# Nanobody substitutions at a loop and helix of a Roadblock/LAMTOR2 domain

An isoleucine on a loop of the target, a Roadblock/LAMTOR2 domain-containing protein, offered a hydrophobic foothold close to an acidic side chain. This loop and a neighbouring helix formed most of the site for a 122-residue nanobody. All structures and binding changes described here came from a computational model, and none was observed experimentally.

Target sequence: MDYDALAAELRKLRENVSGVTDTVIAATDGIPILTDVAKRVEPAHISALAAADLGIARQAAEVIGLGKLSQTVVFGSAGYMAVYAIGGMSLMVVLGDEGLNLGRLIYETRPVIERVNSILAS

Starting nanobody sequence: QVQLVESGGGVVQAGGSLRLSCAASGSISNIHIMAWYRQAPGNVRRLVAAISASSGRTNYEDSVRGRFTISRDNAENTVSLQMNSLKPEDTAIYYCNVLTRRSAAGDFDSSWGQGTQVTVSS

The predicted pose of the binder on its target:
């Protein structure tokens, strides 16, 4: 696994999207794989929450007939947590503050997810 | 609820080894992930290693991969960090972290030890 390439992708996302504070790549069992954290974030705790969130969101998409889940976003009064499925076994968590440009994040994460998936598969 | 007691920290010469241990007690029936974090002066607390209680999957920060080993003992309530080939940059306060699952809905409690100092002299 090319950890340097993963780290470069996370750094680029933070640089390209104003308001991104932390990013975690994790396995769907909640184990962090790589982190780009700038604050007092607990990657293992965040990864476990994100995996549970994604699991519930996938079930909801299935039951309701929304097709394959692409992402889920928790909107808070002080920030955001976006969770992206990456392949069948991984996820990416993006944390943002109040200033996060969600539209920019959606635009920037599409190619990032594909590159990260390719790196994890290698 | 969960009490964590770390041991094994101390002062060691570069190239040496230490083994940290963390015993969990209290309300520990649903341990999900056990982890070690470290915090060097002036830096944020960063994940060093994590282990899944169910699968035994482990992951490590790049700088410690191949030198440190996280493991659980037979009691499943103790997590250890074997630290070999220690370097001055490994100097930090090391914290034990345990995530317990509160409910099937994905609620977690994050518990921390008081920390144990590891100092690696050159």
């Amino acid at each position: 696994m090319d950890y340097d390439a993963l780290a470069a992708e996370l750094r680029k996302l933070r640089e390209n999207v104003s308001g991104v504070t932390d990013t975690v790549i994790a396995a769907t069992d909640g184990i962090p794989i790589l982190t780009d954290v700038a604050k007092r974030v607990e990657p293992a705790h965040i990864s476990a929450l994100a995996a549970a969130d994604l699991g519930i969101a996938r079930q909801a998409a299935e039951v309701i007939g929304l097709g394959k889940l692409s992402q889920t976003v928790v909107f808070g009064s002080a920030g955001y947590m976006a969770v992206y499925a990456i392949g069948g076994m991984s996820l990416m968590v993006v944390l943002g503050d109040e200033g996060l440009n969600l539209g920019r994040l959606i635009y920037e994460t599409r190619p990032v997810i594909e590159r990260v998936n390719s790196i994890l598969a290698s | 609820q969960v009490q964590l007691v770390e041991s094994g920290g101390g002062v060691v010469q570069a190239g040496g080894s230490l083994r940290l241990s963390c015993a969990a007690s209290g309300s520990i029936s649903n341990i999900h992930i056990m982890a070690w974090y470290r915090q060097a002066p002036g830096n944020v607390r960063r994940l060093v290693a994590a282990i899944s209680a169910s699968s035994g999957r482990t992951n490590y920060e790049d700088s410690v991969r191949g030198r440190f080993t996280i493991s659980r003992d037979n009691a499943e309530n103790t997590v250890s960090l074997q630290m070999n080939s220690l370097k001055p940059e490994d100097t930090a306060i090391y914290y034990c972290n345990v995530l317990t699952r509160r409910s099937a809905a994905g609620d977690f409690d994050s518990s921390w030890g008081q920390g144990t100092q590891v100092t690696v002299s050159s």

Residues are numbered sequentially along each chain, without an antibody numbering scheme. Each mutant was made from the best design so far and compared with it.

## CDR2 and CDR1 beside the loop

T58S shortened binder Thr58, a CDR2 residue that only grazed target Ile31. With T58S, the binder was predicted to bind more tightly, and the substitution was kept. Ser58 also just brushed Ile31. Binder Arg57 lost its packing against target Asp29, while binder Asn59 lost its packing against target Pro32 and its hydrogen bond to the backbone of target Ile33. These contact changes did not explain the gain.

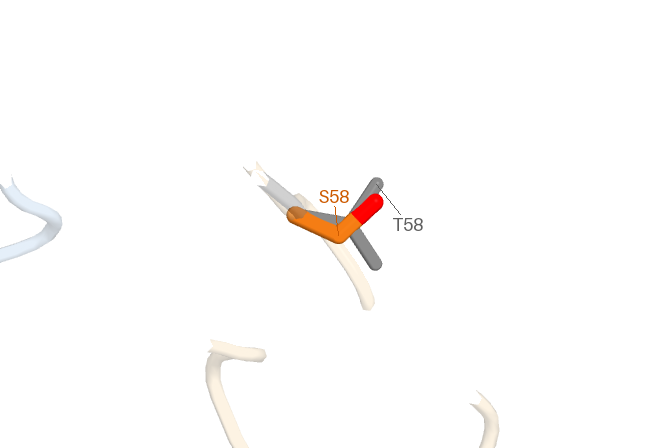
T58S, with the old side chain in gray and the new one in orange; target residues, blue in the close-ups, were too distant to be drawn here. Only one of the repeated predictions is pictured each time, with dashes for its possible hydrogen bonds; the text follows the consensus of the predictions, so the two can differ.

H32Y replaced binder His32 in CDR1, which lightly touched target Asp29 and Ala48. According to the prediction, it made the binder no better or worse at holding the target, and it was not retained. Tyr32 hydrogen-bonded to the Asp29 backbone and packed against Ala48, so added contacts alone did not ensure a gain.

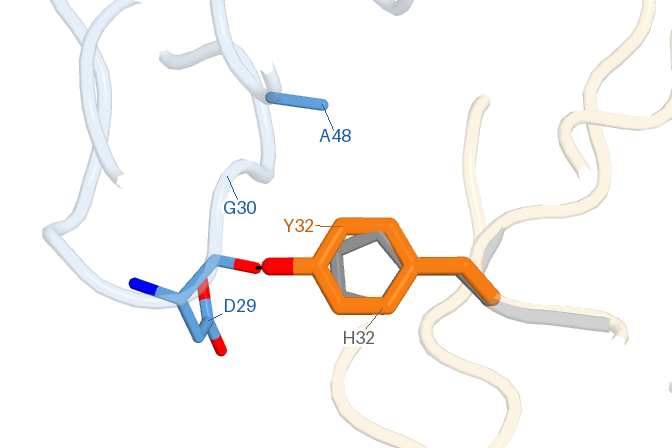
H32Y with target Asp29, Gly30 and Ala48.

## The helix face and the loop surface

F108L removed the ring of binder Phe108 in CDR3, which rested on Ala48 and Leu49 of the target helix. The computed call was weaker binding, and Phe108 stayed. Leu108 reached both residues and also His45, but binder Tyr37 lost contact with target Glu42. The broad aromatic ring probably covered this nonpolar patch better.

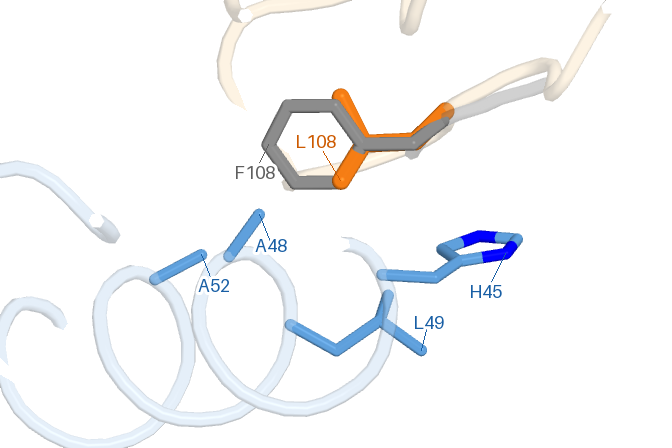
F108L with target His45, Ala48, Leu49 and Ala52.

I33F enlarged binder Ile33 in CDR1, which lay against target Gly30 and Ile31. Predicted binding suffered greatly, and the mutant was discarded. The model could not place it reliably on the target, possibly because a rigid ring did not fit so close to the loop backbone.

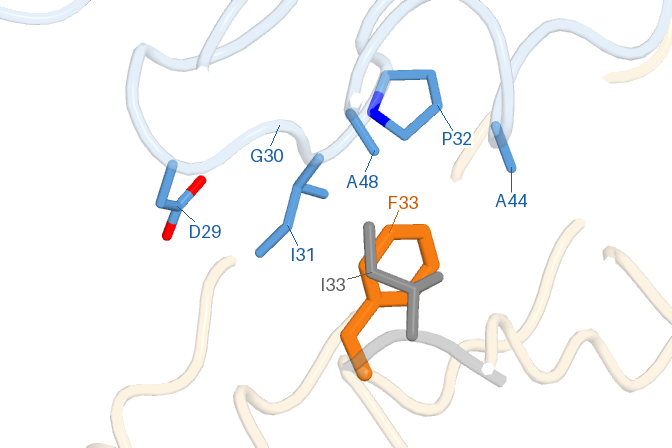
I33F with target Asp29, Gly30, Ile31, Pro32, Ala44 and Ala48.

S52D introduced a negative charge at binder Ser52, a CDR2 residue in contact with target Ile31. With S52D, the modelled binder bound far less tightly, so serine remained. Asp52 still touched Ile31 but sat near target Asp29, making charge repulsion the likely cause. Binder Asn59 regained its bond to the backbone of target Ile33, whereas binder Ile33 and Tyr37 lost their packing against target Gly30 and Glu42, respectively.

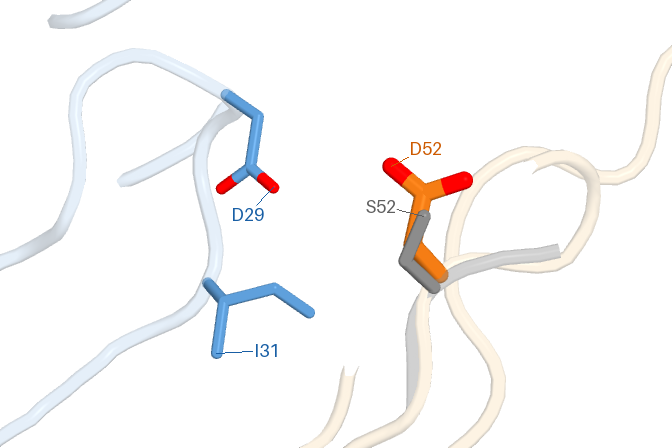
S52D with target Asp29 and Ile31.

S54A+L99V changed binder Ser54 in CDR2, which had no stable target contact, and binder Leu99 in CDR3, which packed against target His45. According to the prediction, the pair made the binder better at holding the target, and both were carried forward. Ala54 remained out of steady contact, Val99 touched Ala44 as well as His45, and the backbone of binder Phe108 gained a hydrogen bond to His45. The shorter valine may have let CDR3 settle against the helix, but neither substitution was tested alone.

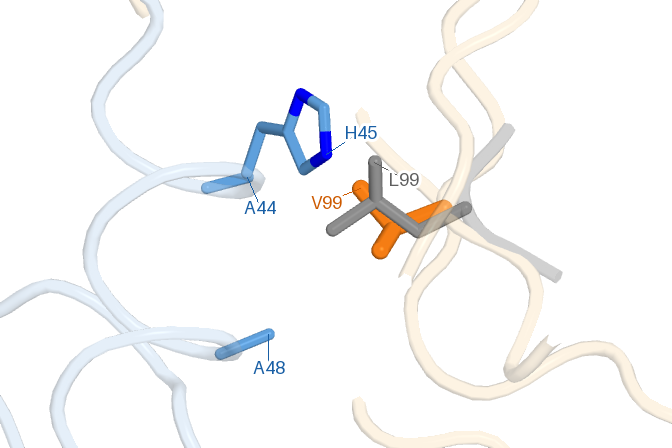
L99V with target Ala44, His45 and Ala48.

R57V+N59D altered two CDR2 residues: binder Arg57, which formed a salt bridge with target Asp29, and binder Asn59, which hydrogen-bonded to the backbone of target Pro32. The computed call was much weaker binding, and neither was kept. No dependable binding geometry emerged. Valine cannot hydrogen-bond to Asp29 through its side chain, nor can aspartate ordinarily donate to a backbone carbonyl, so either or both could have been responsible.

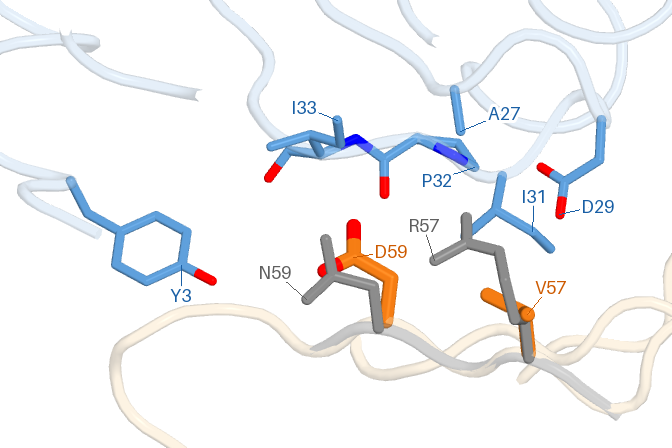
R57V+N59D, superimposed on the earlier design's pose, with target Tyr3, Ala27, Asp29, Ile31, Pro32 and Ile33.

I33R put a long, charged side chain where binder Ile33 met target Gly30 and Ile31. Predicted binding suffered severely, and isoleucine was retained. The position of this mutant on the target was also uncertain. Together with I33F, the result suggested a snug nonpolar space with little room for larger residues.

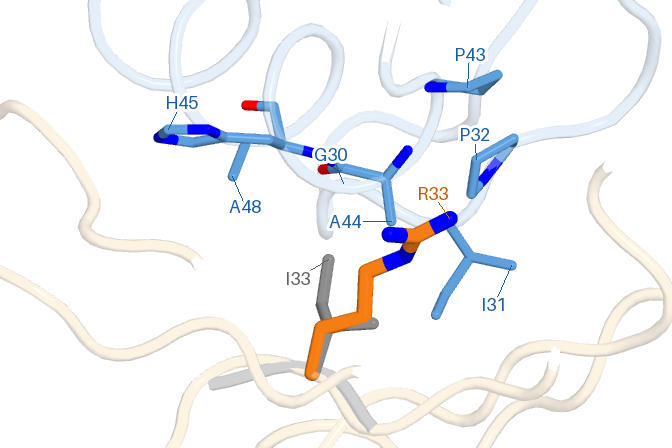
I33R, superimposed on the earlier design's pose, with target Gly30, Ile31, Pro32, Pro43, Ala44, His45 and Ala48.

## Around target Glu42 and Asp29

S110G removed the side chain of binder Ser110 in CDR3, which hydrogen-bonded to target Glu42 and packed against His45. With S110G, the binder was expected to bind much less tightly, and the mutant was dropped. Gly110 had no bond to Glu42 and only skimmed His45. Loss of the hydroxyl was the likely cause, perhaps compounded by greater backbone flexibility.

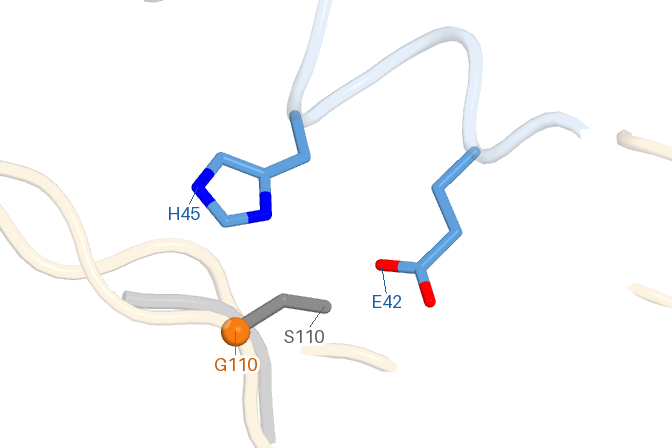
S110G with target Glu42 and His45.

R57Y+S110Y placed tyrosines at binder Arg57 and Ser110, the partners of target Asp29 and Glu42, respectively. According to the prediction, the pair made the binder far worse at holding the target, and it was set aside. The model found no convincing placement. Both polar interactions may have been disrupted, but this mutant could not separate their contributions.

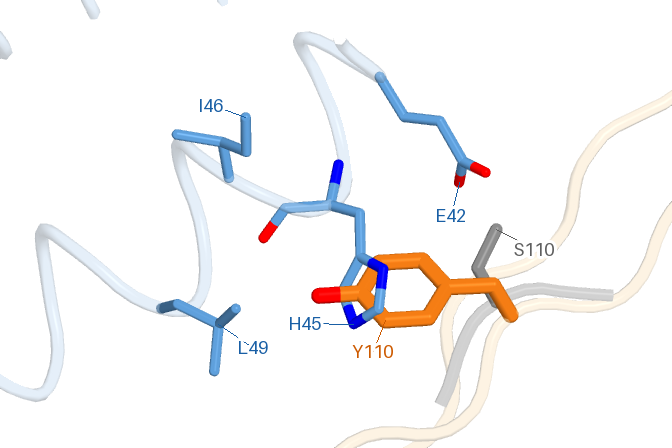
S110Y in the double mutant, superimposed on the earlier design's pose, with target Glu42, His45, Ile46 and Leu49.

S52N gave a neutral amide to binder position 52, where serine packed against target Ile31. The computed call was stronger binding, and this became the best design so far. Asn52 kept the Ile31 contact and added a hydrogen bond to the backbone of target Asp29. Asparagine resembles aspartate in size, so the contrast with S52D pointed to the value of an uncharged hydrogen-bond donor here.

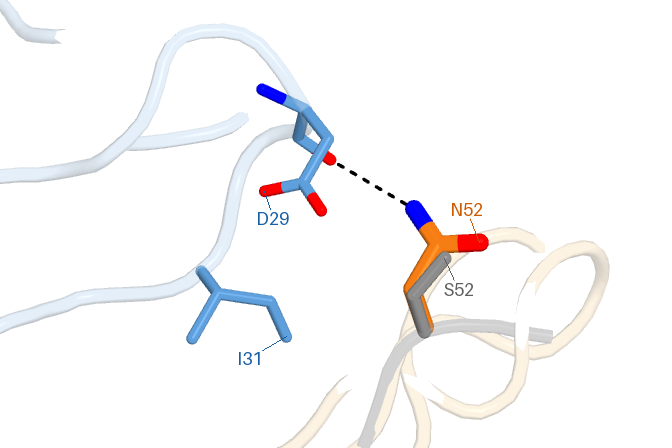
S52N with target Asp29 and Ile31.

R102S removed the charge of binder Arg102, a CDR3 residue with no persistent target contact. Predicted binding was essentially unaffected, and the substitution was not adopted. Ser102 made no lasting contact either, consistent with a position outside the interface.

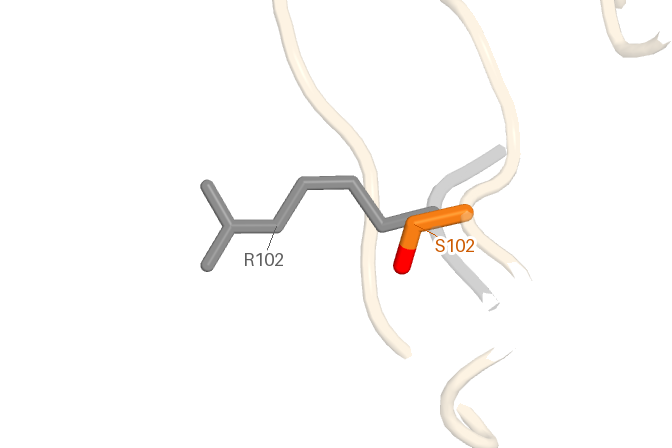
R102S, with no target residue close enough to be drawn.

H32Y was tested again in the updated design, where binder His32 grazed target Asp29, Gly30 and Ala48. With H32Y, the modelled binder bound about as tightly as before, and histidine stayed. Tyr32 bonded to the Asp29 backbone and packed against Gly30 and Ala48. The cost of removing water from these surfaces may have offset the closer contacts.

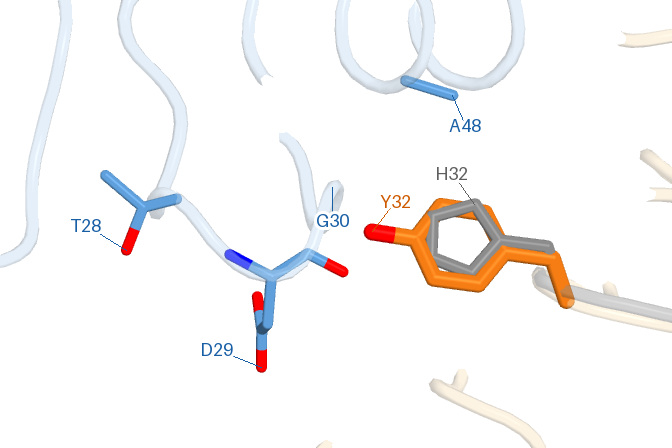
H32Y with target Thr28, Asp29, Gly30 and Ala48.

S110Y, this time alone, replaced the binder serine that bonded to target Glu42 and touched His45. According to the prediction, it made the binder much worse at holding the target, and it was not kept. Tyr110 packed against His45 but did not bond to Glu42. Hydrogen bonds from binder Trp112 to Glu42 and from the binder Phe108 backbone to His45 also disappeared. The ring probably carried its hydroxyl too far out and displaced its neighbours, which could by itself have accounted for the R57Y+S110Y result.

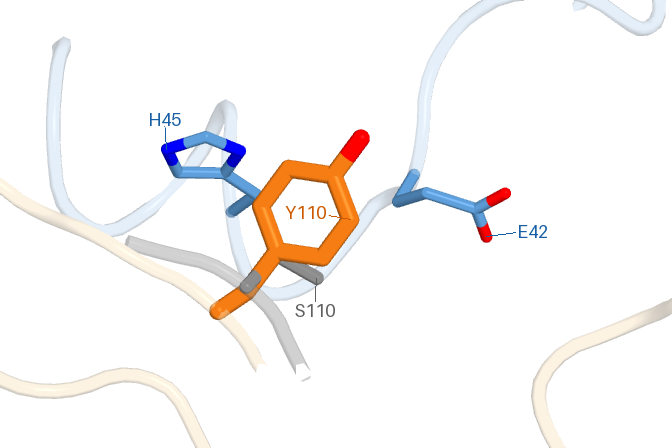
S110Y with target Glu42 and His45.

S110D put a carboxylate in place of the binder Ser110 hydroxyl, next to target Glu42 and His45. The computed call was far weaker binding, so serine again remained. No reliable complex was obtained, plausibly because aspartate faced a like charge instead of donating a hydrogen bond. All the replacements at this position were consistent with a need for a small donor to Glu42.

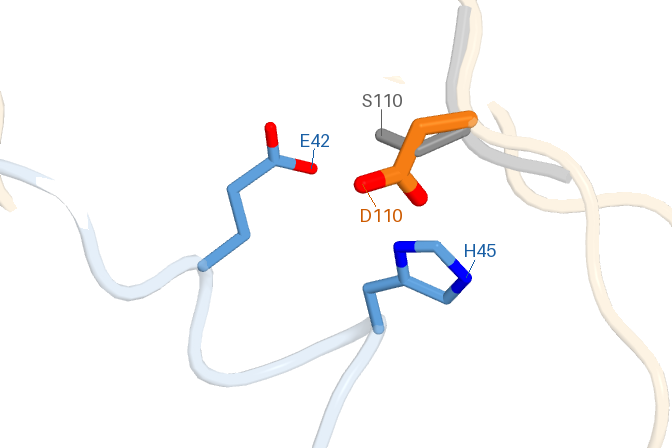
S110D, superimposed on the earlier design's pose, with target Glu42 and His45.

## The loop around target Ile31

I33T+R57Y changed binder Ile33, which packed against target Gly30 and Ile31, and binder Arg57, which paired with Asp29 and now also touched Ile31. Predicted binding suffered, and neither substitution was carried forward. Thr33 only brushed Gly30, Ile31 and Ala44, while Tyr57 lay against Ala27 and Ile31 without bonding to Asp29. Binder His32, Ala50 and Asn52 gained packing against target Ala48, Ile31 and Asp29, respectively. This apparently did not make up for the looser fit at position 33, the missing salt bridge, or both.

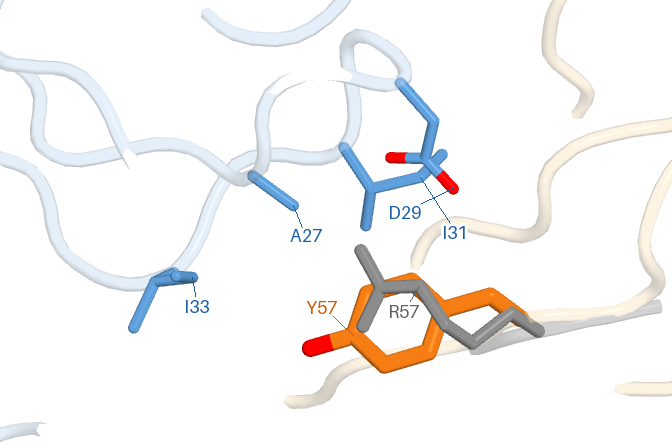
R57Y in the double mutant, with target Ala27, Asp29, Ile31 and Ile33.

R57H shortened binder Arg57, with its salt bridge to target Asp29 and its contact with Ile31. With R57H, the binder was predicted to bind more tightly, and the substitution was kept. His57 hydrogen-bonded to Asp29 and packed against both Asp29 and Ile31. A salt bridge thus seemed dispensable when a compact ring supplied both a polar bond and packing.

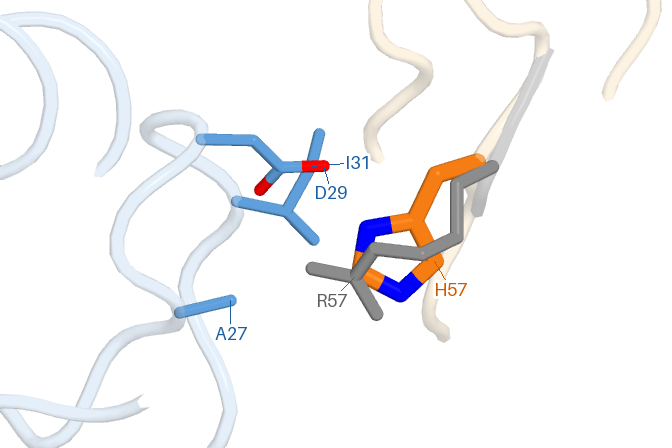
R57H with target Ala27, Asp29 and Ile31.

## The complete interface

The best design overall carried S52N+S54A+R57H+T58S+L99V. It was predicted to bind far better than the starting nanobody, and its interface was modelled with confidence.

Final sequence: QVQLVESGGGVVQAGGSLRLSCAASGSISNIHIMAWYRQAPGNVRRLVAAINAASGHSNYEDSVRGRFTISRDNAENTVSLQMNSLKPEDTAIYYCNVVTRRSAAGDFDSSWGQGTQVTVSS

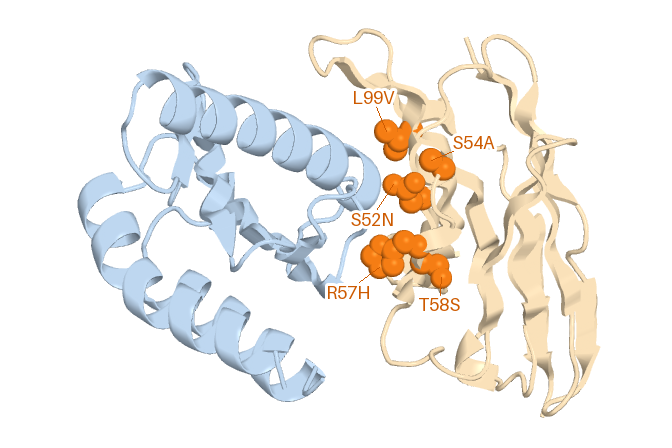
The final complex, with the target in pale blue, the binder in pale orange and the side chains that differ from the start as orange spheres.

At the target loop, the predictions favored a medium-sized aliphatic residue, binder Ile33, against Gly30 and Ile31. They also favored hydrogen-bond donors that could pack on Ile31 while reaching Asp29: binder Asn52 to its backbone and His57 to the residue's acidic end. At the helix, the preferred arrangement had aromatic binder Phe108 over target Ala48, Leu49 and Ala52, and the small hydroxyl of Ser110 bonded to target Glu42. Binder Val99 against target Ala44 and His45 was favored only as tested, together with Ala54.

Binder Asn59 kept its bond to the target Pro32 backbone but was never varied alone. The framework contacts went untested, including binder Trp112 with target Glu42, Tyr37 and Leu47 around target Pro43, Val44 with target Lys39, and Asp62 and Arg65 with target Tyr3.

The predictions disfavored acidic residues facing target Asp29 or Glu42, large side chains at binder positions 33 and 110, removal of the Ser110 hydroxyl, and leucine in place of Phe108. The substitutions tried at binder positions 32 and 102 made little predicted difference.